# An antibody Fv against a DUF2132 domain-containing protein

Let us begin with an arginine. It sits on a helix of our target, a DUF2132 domain-containing protein, and both chains of the antibody reach toward it, meeting its charged side chain as well as its backbone.

Here is the target: MRIFPTEHSMSTAQHNALHGKTLEQILTELVAHYQWHGLAERIDVRCFKSNPTIKSSLTFLRKTPWAREKVEQLYVKLQRQA

And here is the starting Fv: VH: QVQLQESGPGLVKPSETLSLTCTVSGFSVSNEIFHWVRQAPGKGLEWLGVIIVGITTFYNTPFTSRLTISVDTSKNQFSLKLSSVTAADTAVYYCAREEDEYFDHWGQGTLVTVSS VL: EIVLTQSPDFQSVTPKEKVTITCRASQSVGTDLHWYQQKPDQSPKLLIKHATTLASGIPSRFSGSGSGTDFTLTINSLEAEDAATYYCQQVWWSPDTFGQGTKLEIK

Here is the predicted structure of the unmutated complex.
Amino acid sequence: MRIFPTEHSMSTAQHNALHGKTLEQILTELVAHYQWHGLAERIDVRCFKSNPTIKSSLTFLRKTPWAREKVEQLYVKLQRQA
Amino acid sequence: QVQLQESGPGLVKPSETLSLTCTVSGFSVSNEIFHWVRQAPGKGLEWLGVIIVGITTFYNTPFTSRLTISVDTSKNQFSLKLSSVTAADTAVYYCAREEDEYFDHWGQGTLVTVSS
Amino acid sequence: EIVLTQSPDFQSVTPKEKVTITCRASQSVGTDLHWYQQKPDQSPKLLIKHATTLASGIPSRFSGSGSGTDFTLTINSLEAEDAATYYCQQVWWSPDTFGQGTKLEIK
């Protein structure tokens, strides 16, 4: 069993890649790249499937730490590929 | 004109269920985000939970076993049920709408007293 | 849970003076912090959104600053109508939490 860090379960390198980005900016860029359908395929959460919007997804992600972490990790991956 | 108005009994007996309704006018509850917040007399604000209409609900940890938030789109209303109440649940209860992660519209509040 | 600690709890203030209220978060909340004003027997009213942005219809004597863990609400020239309790709120991390409140009274 592994104990995750208390600060969003992210390494310092991952945190630095997100520096200066809001969750809204991150989500907006991901939706522009993957579309809602592509996002839902990669991260299995209700907010990307049922009437998805930036507004509802932000609230969902702020209340769902594991999903928020996956979204942030996907964004870091996207930035490395660019 | 956007308005939220809480309604329900002002007095509830211990161990019973507190039930409140927030009636929304000026816009549809569909695809909106609503919160319940309470304030014990002379105390600060306490967040109870949120409904992301059509998606899910989230409840503050102390209330997960007792709190239900639901919506009735045909009546343009959302509701709060809090079971097994005690005197500690005496408070003014507010409904609120979330816009861009802040609460831009609040109801006027309704006092619920839990007493024998 | 993120604890928001406001200071002071209470302040009695002379009109026209500058008032500073602080809100300190137990961990970073970025700029996901909002300020509300609550007058006696009224519901809260949005004052400052996203730490620094004045809400629609709020007088320019109000301002907000800060990010991360330390936030400030400033009233540059206090008016009698500003007698109220002020709350900060974070929405960075679940659950949403509010500061304990700062009550301002007019001398």

Every structure here is a model, and every effect on binding is computed from those models rather than measured. Numbering runs sequentially along each chain. Antibody residues carry the label VH or VL, and all others belong to the target.

Our arginine is R62. At the start, it and the nearby K55 and K63 pair with acidic antibody residues, while CDR-H2 lies against T59 and F60. Each trial mutates the current lead, meaning the best design so far, and is compared with it.

## CDR-L3 and CDR-H2 along the helix

Trial 1 combines VH I52Y with VL S94E, and predicted affinity is far lower. In the starting design, VH I52 in CDR-H2 rests against S56, T59 and F60, while VL S94 in CDR-L3 touches K63 and shares a backbone hydrogen bond with R62. The variant cannot be placed reliably on the target, so we have no new contacts to read. Crowding by the larger side chains is plausible, but we cannot say which mutation is responsible.

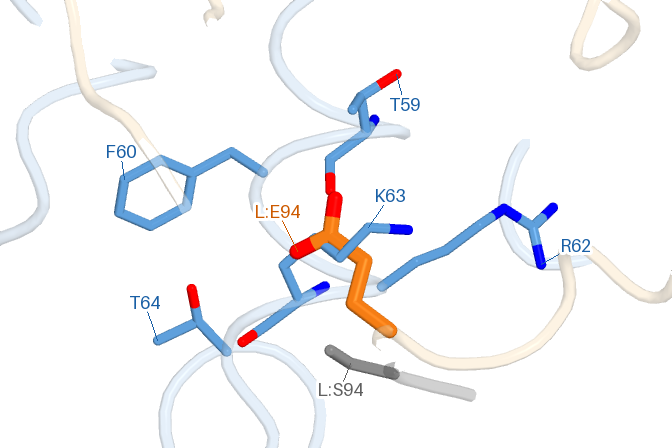
VL S94E is laid onto the earlier pose near T59, F60, R62, K63 and T64, with the old side chain gray, the new one orange and target residues blue. Dashes in these pictures mark polar contacts in a single prediction; the discussion ignores those that don't recur across predictions.

Trial 2 makes VL S94G alone, which is expected to enhance affinity greatly. Glycine keeps the backbone bond with R62 and replaces serine's packing against K63 with a hydrogen bond from its own backbone to that lysine. With no side chain and more conformational freedom, it probably lets the loop settle against the helix. This becomes the current lead.

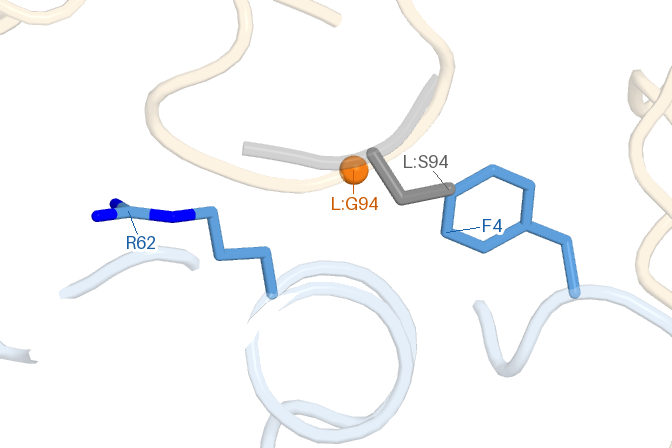
VL S94G is shown near F4 and R62, with the old binder laid onto the new pose.

In trial 3 we have VH Y59L and VL V91L, and predicted binding is reduced. VH position 59, in CDR-H2, has no lasting target contact with either side chain. VL V91 grazes R62, and leucine grazes K63 as well. Elsewhere, VH E101 comes near the like charge of E24, which may cost something, but the contacts at the mutated positions explain little.

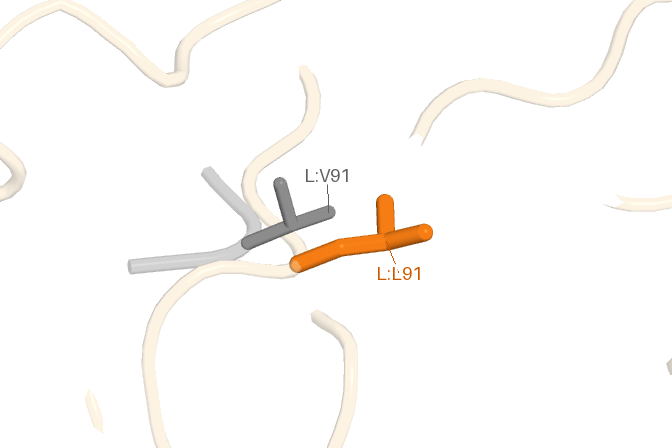
VL V91L is shown with no target residue close enough to draw.

Trial 4, VH I52L with VH Y59R, is disfavored by the calculation. Leucine keeps isoleucine's contacts with T59 and F60 but loses S56, which VH I33 picks up. The arginine only brushes M1 and F4, where tyrosine made no steady contact. Isoleucine's branching may fit this helix better, although an added positive charge could also be unwelcome near so basic a site.

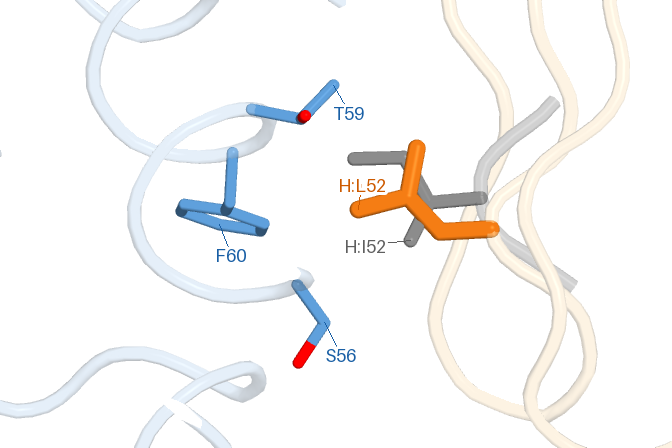
VH I52L is shown beside S56, T59 and F60.

## Around T59 and K63

With VH E98T, trial 5 leaves predicted binding essentially unchanged. The CDR-H3 glutamate lies against T59 and hydrogen-bonds to it. Threonine gives that up and bonds to K55 through its backbone, while VH E101 takes over hydrogen bonding to T59. The loop seems able to redistribute its contacts, and the current lead keeps its glutamate.

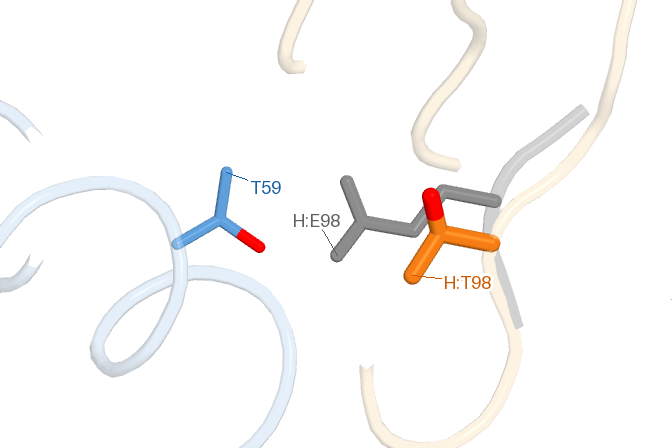
VH E98T is shown beside T59.

Trial 6 pairs VH I52Q with VL D96E and is expected to reduce affinity sharply. Beforehand, the isoleucine covers S56, T59 and F60, and the CDR-L3 aspartate forms a salt bridge with K63. Afterward, the modelling yields no trustworthy arrangement of the complex. Glutamine brings a polar amide to a hydrophobic contact, and glutamate moves the charge outward by one carbon. Either could disturb the fit.

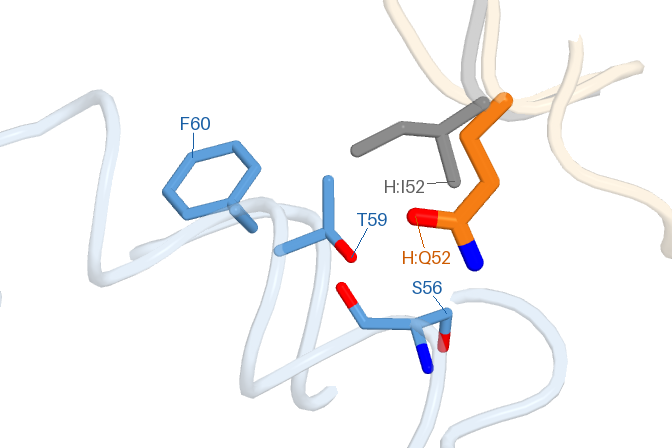
VH I52Q is laid onto the earlier pose beside S56, T59 and F60.

## The edge at P65 and R68

Trial 7 is VL W92Y, and predicted affinity is higher. Both residues lean on R68 and hydrogen-bond to R62 and R68 through the CDR-L3 backbone. Tyrosine actually loses the tryptophan's contact with M10, so no added contact explains the gain. Perhaps the loop is more comfortable without the bulky indole. We carry the tyrosine forward.

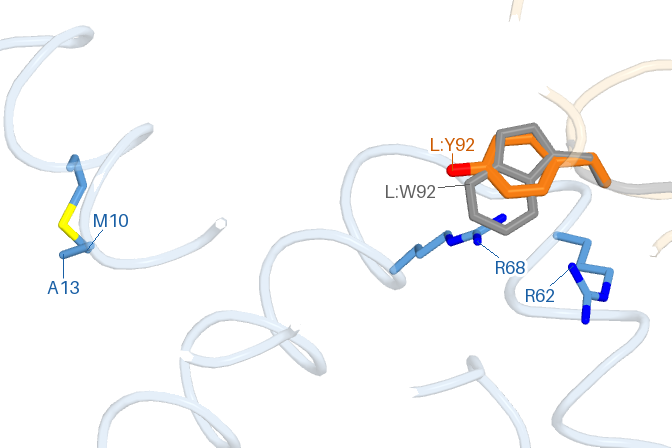
VL W92Y is shown with M10, A13, R62 and R68.

For trial 8, VH T56A comes with VL W93M, and predicted binding is improved. Alanine touches F60 as threonine did, and methionine takes tryptophan's place against P65. The new contacts appear at VH G54, whose backbone now hydrogen-bonds to R46 and S50. Smaller side chains may let the loops seat differently, but we cannot divide the credit. Both mutations join the current lead.

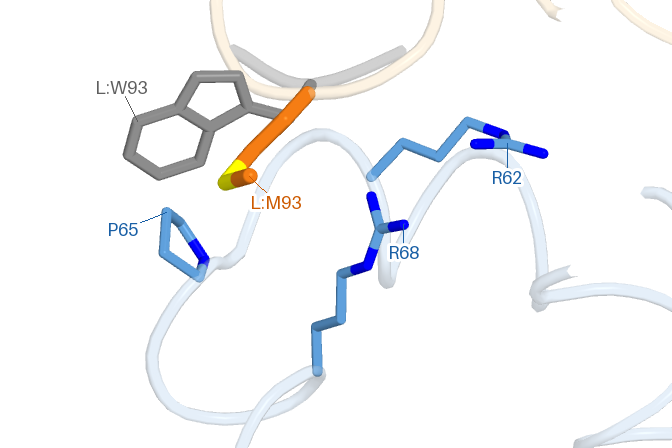
VL W93M is shown with R62, P65 and R68.

## CDR-H1 and CDR-H2, from R46 to K63

Trial 9 introduces VH V50E, which is expected to reduce affinity. The CDR-H2 valine hardly reaches T59 and K63, whereas glutamate lies against K63 and forms a salt bridge with it. However, VL G94 loses its hydrogen bond to that lysine, and VH I55 comes away from R46. K63 already has a partner in VL D96, so another acid may disturb more than it contributes.

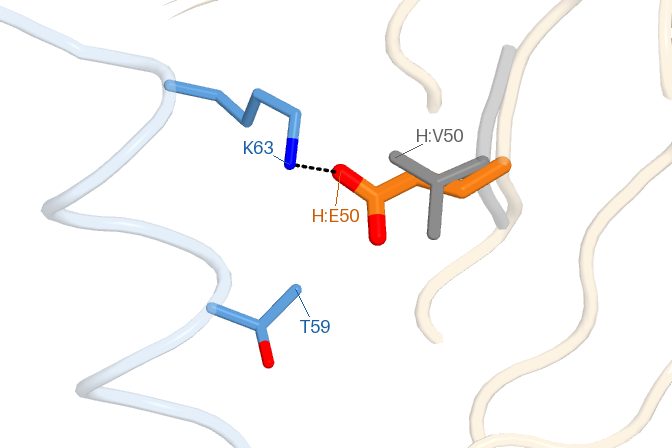
VH V50E is shown beside T59 and K63.

Trial 10, VH A56W plus VH F58R, is strongly disfavored by the calculation. In the current lead both positions touch F60, and the phenylalanine also lies along K63. Tryptophan reaches F60 and K63, but arginine leaves F60 and only skims K63. VH I55 also loses R46 and F60, and VH G54 loses its bond to S50. Added bulk, a lost aromatic ring and a positive charge near lysine could each help unseat the loop.

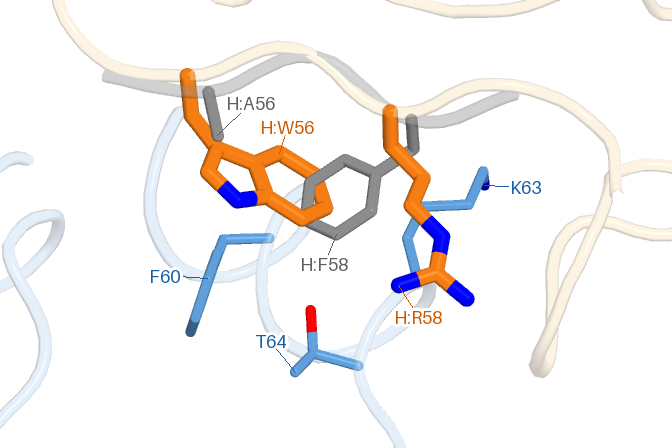
VH A56W and VH F58R are shown with F60, K63 and T64.

In trial 11, VH I33Y, predicted affinity is much lower. This CDR-H1 isoleucine sits against K55 and T59. Tyrosine keeps K55 but trades T59 for S56, hydrogen-bonding to its backbone. Around it, packing is lost between VH I52 and S56, VH I55 and R46, and VH E98 and T59. The ring appears to displace neighboring loops, at a cost its hydrogen bond cannot repay.

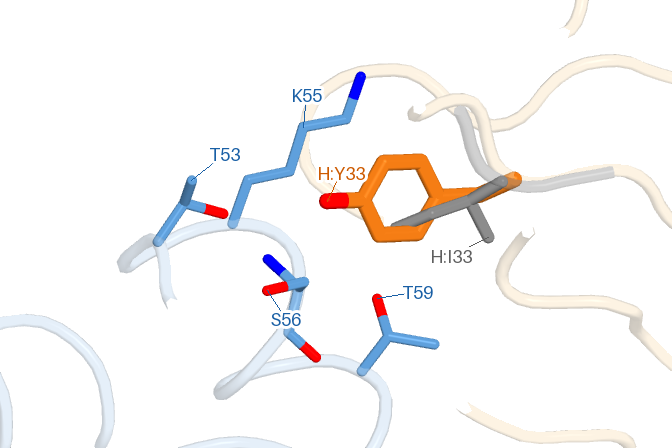
VH I33Y is shown with T53, K55, S56 and T59.

Trial 12 makes VH G54N, and predicted affinity is about the same. The backbone bond to R46 survives, while the bond to S50 and the contact of VH I55 with R46 disappear. Those peripheral contacts seem to matter little on their own. Glycine stays in the current lead.

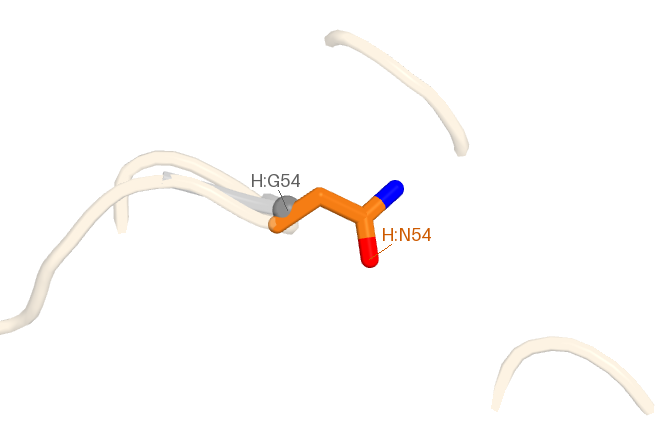
VH G54N is shown with no target residue near enough to draw.

## The partners of R62 and R68

Trial 13 combines VH E101A with VL Y92N, and predicted binding is roughly unchanged. The CDR-H3 glutamate rests on L58 and R62 and forms a salt bridge with the arginine, which alanine scarcely reaches. Asparagine keeps the backbone bond to R68 but loses the ring's packing there and the bond to R62. R62 still has other partners, which may explain the tolerance.

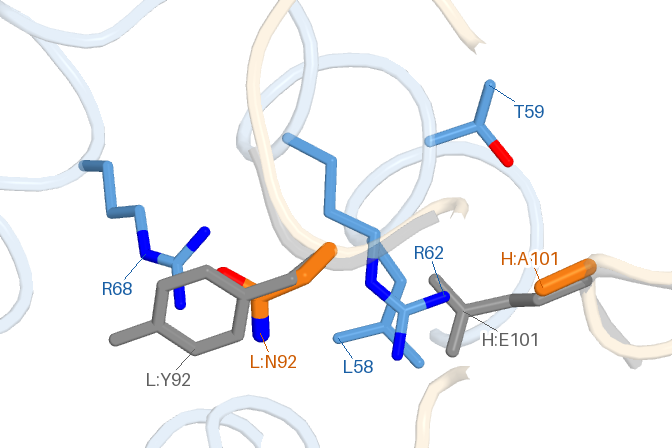
VL Y92N and VH E101A are shown with L58, T59, R62 and R68.

Trial 14, VH E101G with VL Y92D, is neither clearly favored nor disfavored by the calculation. Glycine gives up the glutamate's packing and salt bridge, but VH D100 steps in to pair with R62. Aspartate loses the backbone bond to R62, keeps the one to R68 and replaces ring packing with a salt bridge to R68. The exchanges may simply balance.

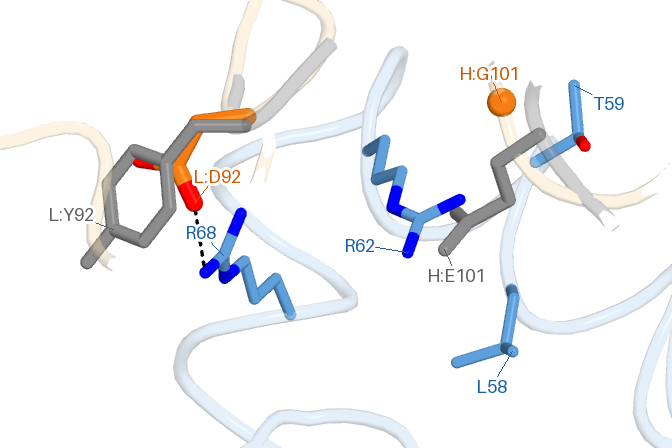
VL Y92D and VH E101G are shown with L58, T59, R62 and R68.

In trial 15, VL D32T is expected to leave affinity about where it is. The CDR-L1 aspartate forms a salt bridge with R62, while threonine merely rests against it. With VH E101 nearby, this particular charge appears dispensable.

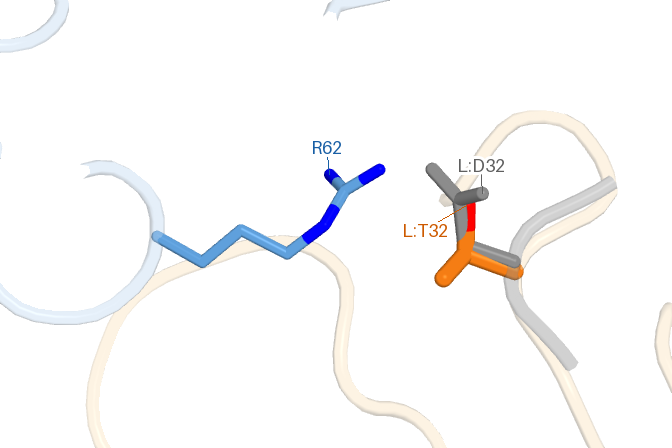
VL D32T is shown beside R62.

Trial 16 takes VL Y92D alone, and predicted binding holds about steady. The backbone bonds to R62 and R68 persist, and tyrosine's packing on R68 gives way to salt bridges with both arginines. Charged groups must shed water to pair, which may offset their attraction. The current lead keeps tyrosine.

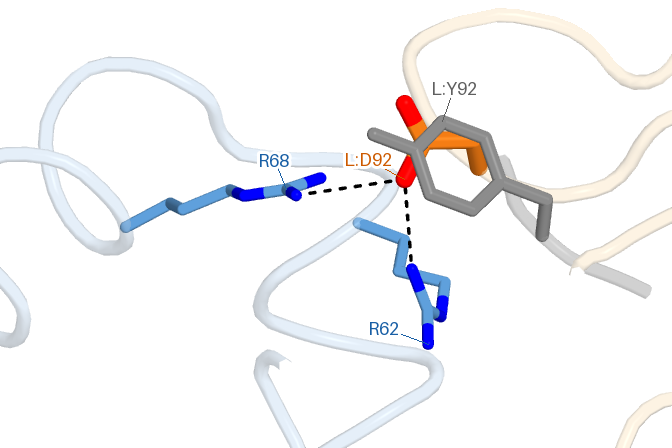
VL Y92D is shown with R62 and R68.

## The whole interface

The best design overall comes from trial 8 and carries VH T56A with VL W92Y, VL W93M and VL S94G. Its predicted affinity is far higher than that of the start, and its interface is modelled with confidence.

Here is its sequence: VH: QVQLQESGPGLVKPSETLSLTCTVSGFSVSNEIFHWVRQAPGKGLEWLGVIIVGIATFYNTPFTSRLTISVDTSKNQFSLKLSSVTAADTAVYYCAREEDEYFDHWGQGTLVTVSS VL: EIVLTQSPDFQSVTPKEKVTITCRASQSVGTDLHWYQQKPDQSPKLLIKHATTLASGIPSRFSGSGSGTDFTLTINSLEAEDAATYYCQQVYMGPDTFGQGTKLEIK

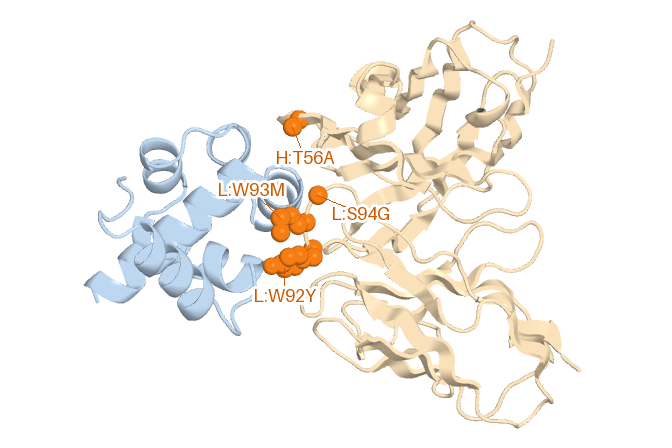
The whole final complex is shown with the target pale blue, the binder pale orange and the side chains that differ from the start as orange spheres.

So what does this target want? In CDR-L3, the predictions favor a backbone that can hydrogen-bond to R62, K63 and R68, with glycine at VL 94 as the clearest single gain. Tyrosine is preferred to tryptophan at VL 92, and aspartate does about as well as tyrosine. Methionine at VL 93 and alanine at VH 56 are favored as a pair.

Around T59 and F60, the predictions favor closely fitted hydrophobic side chains: isoleucine at VH 33, 52 and 55, and phenylalanine at VH 58. Of these, only VH 33 is tested alone, and the case for VH 55 rests on contacts only. Acids surround this patch, with VH E32 and VH E99 at K55, VL D96 at K63, and VH E101 and VL D32 at R62, though either of the last two appears replaceable.

The calculations argue against tyrosine at VH 33 and glutamate at VH 50 and, from paired mutations, against added bulk at VH 52, VH 56 or VL 94 and arginine at VH 58. Basic as this site is, extra salt bridges bring no predicted gain here. The predictions favor side chains that preserve the hydrophobic fit and leave the loop backbones room to reach the target.